# Fitting a nanobody to ribosomal protein S20

How can a binder grip a helical surface where positively charged side chains lie among hydrophobic ones? Nonpolar groups favor burial, while charged and polar groups need water or a suitable partner. This is the problem posed by 30S ribosomal protein S20 from Rubrivirga. All structures and binding effects here come from computation, and none is an experimental finding.

Target sequence, possibly one domain of the protein: MPQHKSAAKRVRQDAKRRLRNRYQKVRLRTLVKEIQSETDPADAQAKLNAAKAQIDRLAGRRVVHPNTAARVKSQLERHVQTLG

Starting nanobody (VHH): DVQLVESGGGLVQAGGSLGLSCAASGTDFIILSAGWYRQAPGKQREMVATSYSSGRTEYADSAKGRFTISRDNAKNTVYLQMNSLKPEDTAVYYCNYDVPNLDVPGGNYWGQGTQVTVSS

Residues are numbered sequentially along each chain, without an antibody numbering scheme. Every change is in the nanobody. Each design is made from and compared with the reference, the best design so far, which is initially the starting nanobody.

## Design 1

In CDR1, I31 hydrogen-bonds through its backbone to the target's Q36. What does I31L do?

Prediction: Binding is essentially unchanged, and the reference stays. L31 makes the same bond, probably because a backbone contact depends little on which of these similar side chains is present.

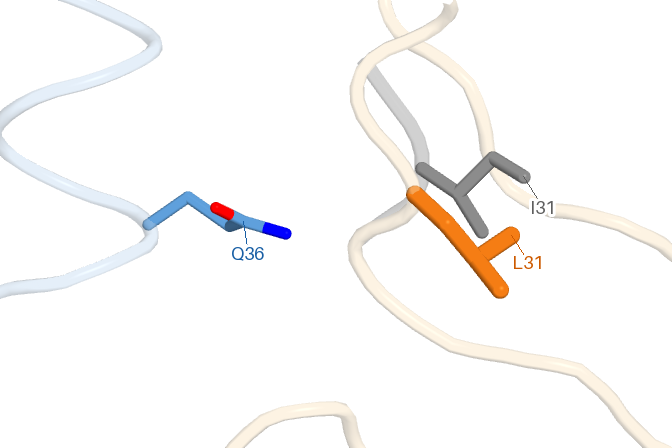
I31L beside target Q36, with the old side chain gray, the new one orange and target residues blue. These views use one predicted model apiece and draw its polar contacts as dashes; the text counts only contacts that most of the models share.

## Design 2

Y52 in CDR2 rests against the target's T82. How does Y52N fare?

Prediction: This is a poorer predicted binder, and the change is dropped. The model cannot place the design reliably, so its contacts are unknown. A small amide plausibly cannot replace the broad surface that the ring offers T82.

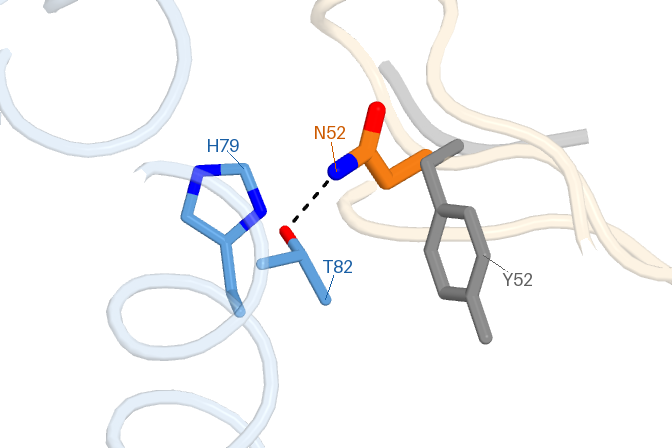
Y52N with target H79 and T82.

## Design 3

G107 in CDR3 only grazes the target's R71 and Q75. What follows from G107D?

Prediction: There is no clear gain or loss, so the reference stands. D107 remains at the fringe of R71 and forms no salt bridge, which may be why the added charge brings nothing.

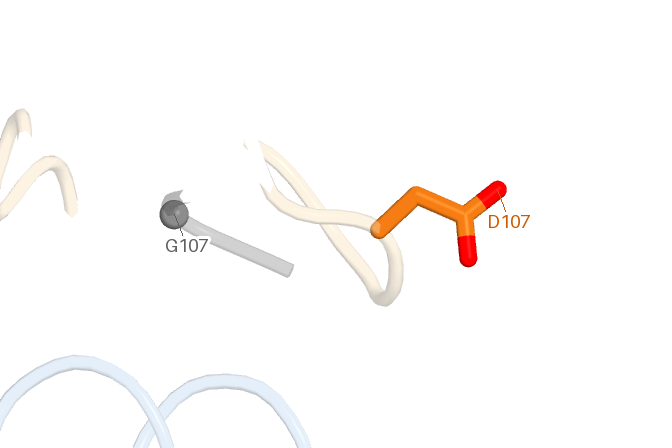
G107D, with the old binder overlaid on the new pose and no target residue near enough to draw.

## Design 4

S53 in CDR2 lies in slight contact with the target's Q36 and H79. What is the effect of S53D?

Prediction: The result is a large predicted loss, and S53 stays. No dependable pose emerges. One possibility is that the carboxylate loses water beside Q36 and H79 without finding a compensating partner.

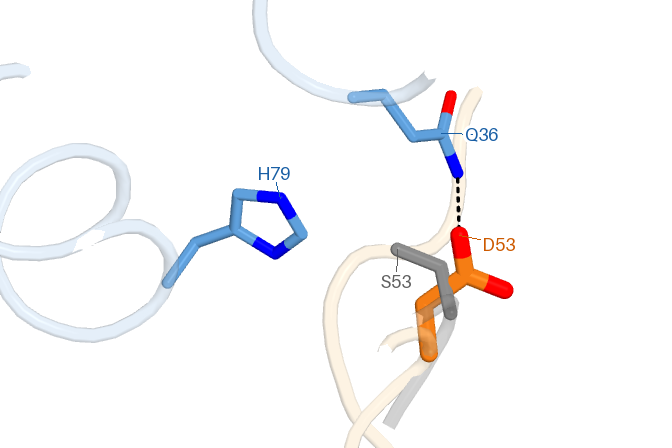
S53D with target Q36 and H79.

## Design 5

I30 in CDR1 nestles against the target's R29, V32, K33 and Q36. How does I30M compare?

Prediction: It is a far poorer predicted binder and is set aside. Its placement is uncertain. Both residues are hydrophobic, so shape is the likely issue: compact, branched isoleucine may fit this helix face better than long, flexible methionine.

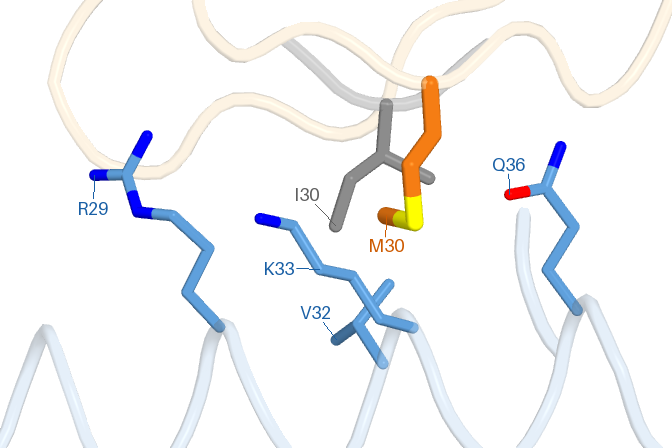
I30M among target R29, V32, K33 and Q36.

## Design 6

I30 contacts target R29, V32, K33 and Q36, while G107 skims R71 and Q75. D98 in CDR3 lies against Q75, hydrogen-bonds to it and forms a salt bridge with R78. What does I30M+D98H+G107Q do?

Prediction: A large predicted loss leaves the reference in place. The complex is not modelled with confidence. I30M alone gives a large loss, so it could account for this one. Histidine also removes the charge that pairs with R78, but the effects of D98H and G107Q cannot be separated out.

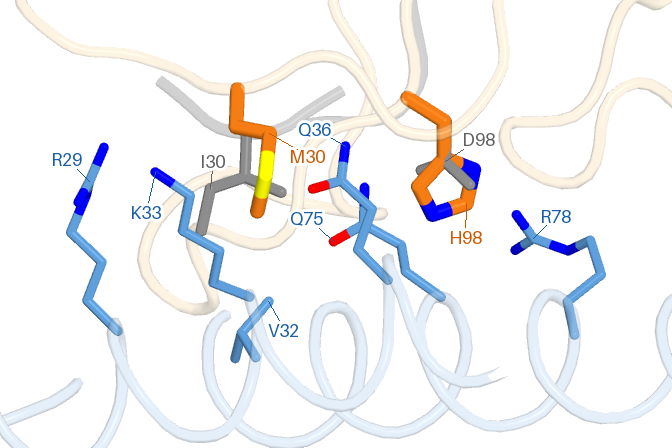
I30M and D98H overlaid on the earlier design's pose, with target R29, V32, K33, Q36, Q75 and R78.

## Design 7

The backbone of I31 bonds to target Q36, L32 sits against Q36, Q75, L76 and H79, and N108 brushes R71 and Q75. How does I31K+L32P+N108D fare?

Prediction: The combination is a poorer predicted binder and is not kept. No trustworthy pose is found. Proline could distort CDR1 and remove leucine's packing, and lysine adds positive charge near a basic target, but no single change can be blamed.

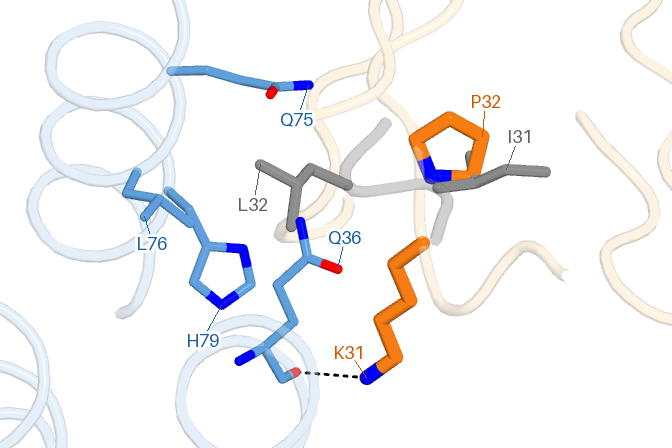
L32P and I31K with target Q36, Q75, L76 and H79.

## Design 8

L102 in CDR3 touches a hydrophobic cluster formed by target L28, V64 and V72. What happens with L102F?

Prediction: This is a predicted gain, and the design becomes the reference. F102 keeps those partners and also reaches R29, V32 and I55. Nearby, the nanobody's P100 gains contact with V72, although its L32 loses contact with L76. The larger ring probably fills a pocket that leucine only partly occupies.

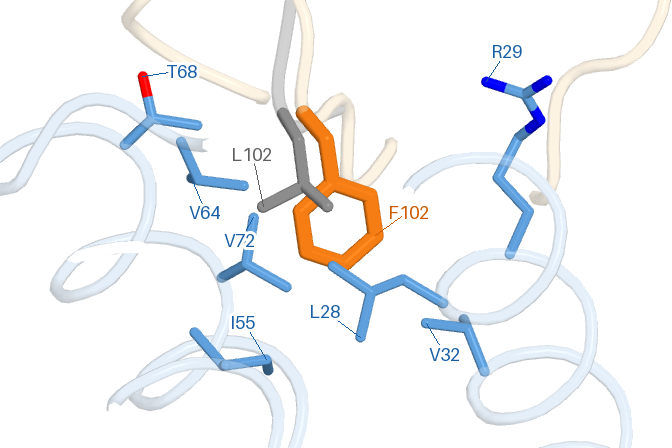
L102F among target L28, R29, V32, I55, V64, T68 and V72.

## Design 9

V104 in CDR3 makes only glancing contact with target T68. What does V104D do?

Prediction: It gives a better predicted binder and is carried forward alongside L102F. D104 makes a backbone hydrogen bond to target R71, while a backbone bond from G107 to Q75 disappears. No new salt bridge appears, so the gain may reflect a loop adjustment or a more polar residue suiting this basic neighborhood.

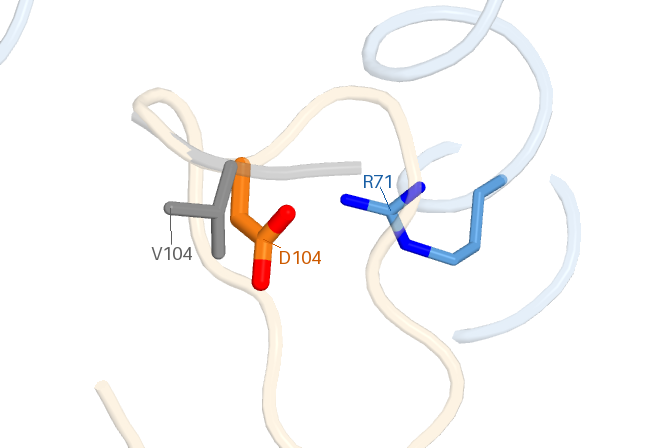
V104D beside target R71.

## Design 10

In the current reference, F102 contacts target K25, L28, R29, V32, I55, V64 and V72. With D104 present, how does F102L fare?

Prediction: Restoring leucine brings a predicted loss, so F102 stays. L102 reaches only L28, V64 and V72. The nanobody's P100 also loses contact with V32, though I30 gains contact with Q36. This supports the inference that the ring fills the pocket more completely, with either residue tested at 104.

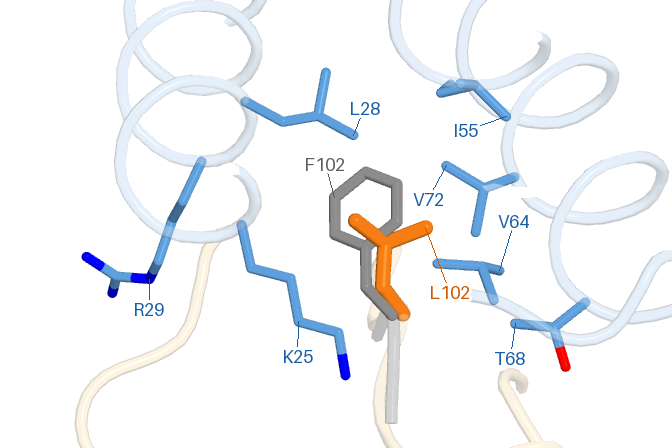
F102L among target K25, L28, R29, I55, V64, T68 and V72.

## Design 11

G107 now hydrogen-bonds through its backbone to target R71. What does G107D do in this setting?

Prediction: Predicted binding holds about level, and the reference is retained. D107 keeps the backbone bond and adds no salt bridge. As in design 3, placing an acid near an arginine does not ensure that they pair.

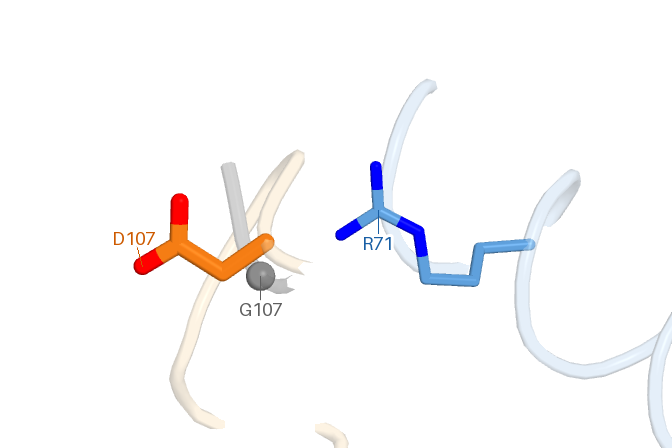
G107D beside target R71.

## Design 12

I31 has its backbone bond to target Q36, P100 lies against V32 and V72, and G106 is at the edge of R71. What is the effect of I31V+P100V+G106R?

Prediction: Together they produce a predicted gain, and all three enter the reference. Each new residue keeps much the same contacts as its predecessor. Elsewhere, D28 gains packing against target R29, I30 gains it against Q36, and S53 hydrogen-bonds to the Q36 backbone. L32 loses contact with Q36, and S54 and R56 lose their hydrogen bond and packing, respectively, with T82.

The loops may settle differently, perhaps because replacing proline and glycine alters backbone preferences. The contacts do not reveal which change is responsible.

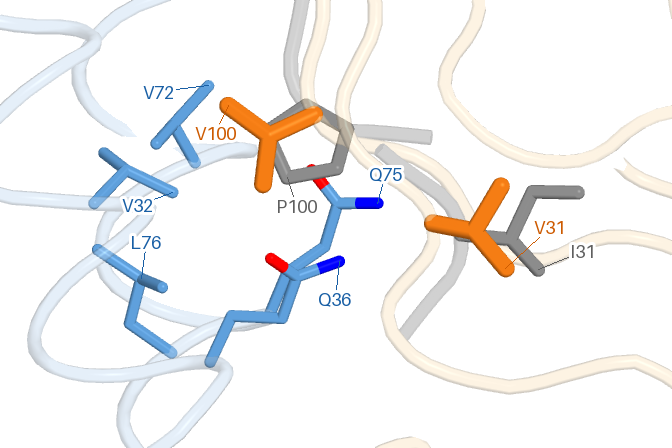
P100V and I31V with target V32, Q36, V72, Q75 and L76.

## Design 13

S53 touches target Q36 and bonds to its backbone, R56 lightly contacts T82, and D104 has a backbone bond to R71. How does S53R+R56S+D104T compare?

Prediction: It is a comparable predicted binder, so the reference stands. R53 still touches Q36 but lacks the hydrogen bond, S56 stays marginal, and T104 bonds through its backbone to T68 instead. The changes could offset one another. Still, in this combination position 53 accepts a large residue and position 104 needs no negative charge.

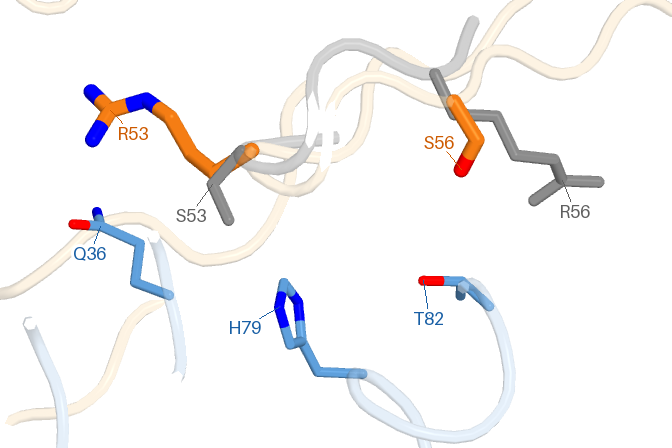
S53R and R56S with target Q36, H79 and T82.

## Design 14

L32 in CDR1 fits against target Q75, L76 and H79. What follows from L32F?

Prediction: A predicted loss results, and leucine is kept. F32 retains L76 and H79 and trades Q75 for V32 and Q36. The nanobody's V100 picks up Q75, but I30 loses Q36, and S53 exchanges its bond to the Q36 backbone for another bond to that residue. The ring may crowd its neighbors, suggesting that this spot suits leucine's size and shape.

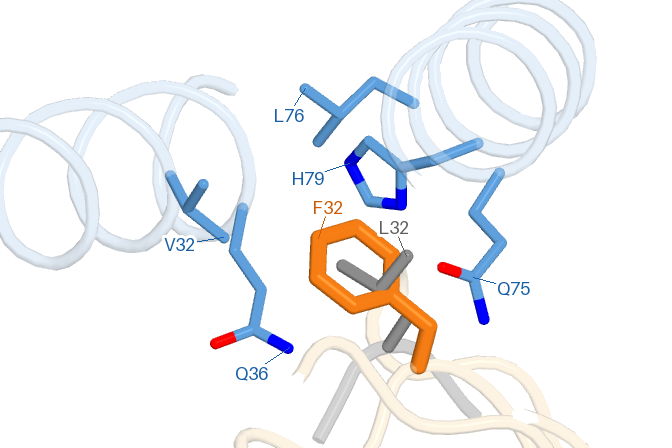
L32F among target V32, Q36, Q75, L76 and H79.

## Design 15

F102 is surrounded by target L28, R29, V32, I55, V64 and V72. What does adding a hydroxyl through F102Y do?

Prediction: The design is a far poorer predicted binder, and F102 remains. The pose shifts, Y102 only skims L28 and R29, and the salt bridge from the nanobody's D103 to target K25 is lost. The pocket probably offers neither room nor a hydrogen-bond partner for a buried hydroxyl.

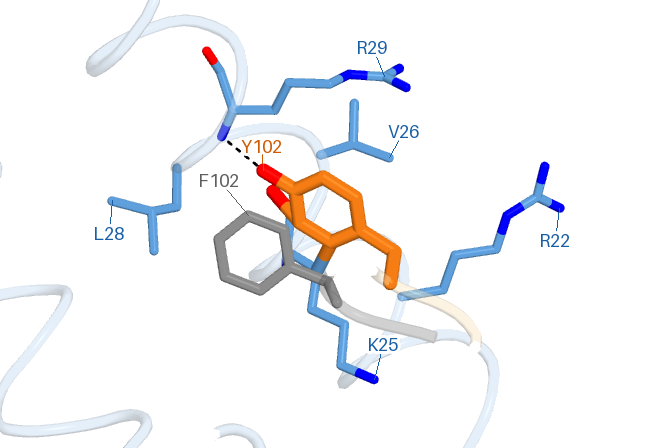
F102Y, with the old binder overlaid on the new pose, near target R22, K25, V26, L28 and R29.

## Design 16

D98 hydrogen-bonds to target Q75, though it no longer shows its initial salt bridge with R78. How does D98L fare?

Prediction: This change gives a predicted loss and is dropped. L98 has only faint contact with Q75. S53 gains hydrogen bonds to Q36 and H79, but I30 loses Q36, and L32 gains Q36 while leaving L76 and H79. Leucine's side chain cannot hydrogen-bond, and losing that link to Q75 plausibly unsettles the surrounding packing.

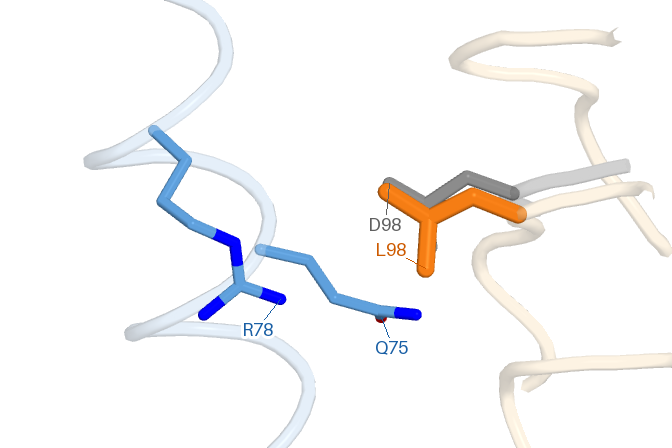
D98L with target Q75 and R78.

## What the predictions favor

The best design overall is design 12, which carries I31V+P100V+L102F+V104D+G106R. It is a far better predicted binder than the starting nanobody, and its interface is modelled with confidence.

Final sequence: DVQLVESGGGLVQAGGSLGLSCAASGTDFIVLSAGWYRQAPGKQREMVATSYSSGRTEYADSAKGRFTISRDNAKNTVYLQMNSLKPEDTAVYYCNYDVVNFDDPRGNYWGQGTQVTVSS

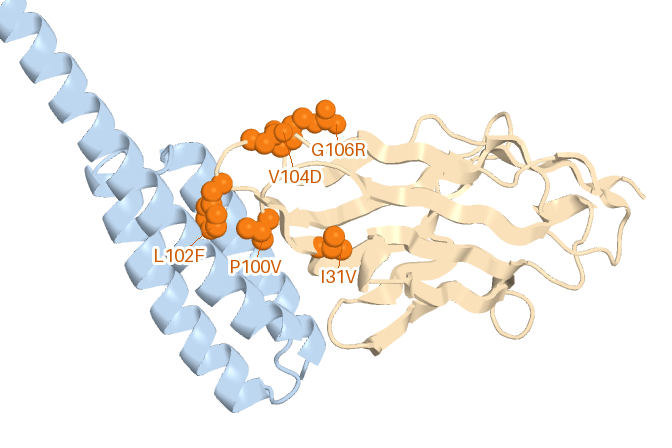
The final complex, with the target pale blue, the binder pale orange and side chains that differ from the start as orange spheres.

The predictions favor closely fitted nonpolar side chains. The clearest preference is for phenylalanine at nanobody position 102, in the pocket lined by target L28, V32, I55, V64 and V72. They also favor branched I30 against the helix from R29 to Q36, L32 against Q75, L76 and H79, and the ring of Y52 against T82.

Around this packing, they favor D98 as a hydrogen-bond partner for target Q75. The final model also pairs D28 with target R29 and D103 with K25, though neither acid is varied. Backbone bonds link V31 to Q36, V99 and G107 to Q75, and D104 and P105 to R71. Positions 31 and 107 tolerate some variation, aspartate is preferred to valine at 104, and V31, V100 and R106 are supported only as a group.

The predictions disfavor tyrosine at 102, methionine at 30 and aspartate at 53 most strongly. They also weigh against leucine at 102 or 98, phenylalanine at 32 and asparagine at 52. Despite the target's many basic residues, added negative charge is favored only selectively.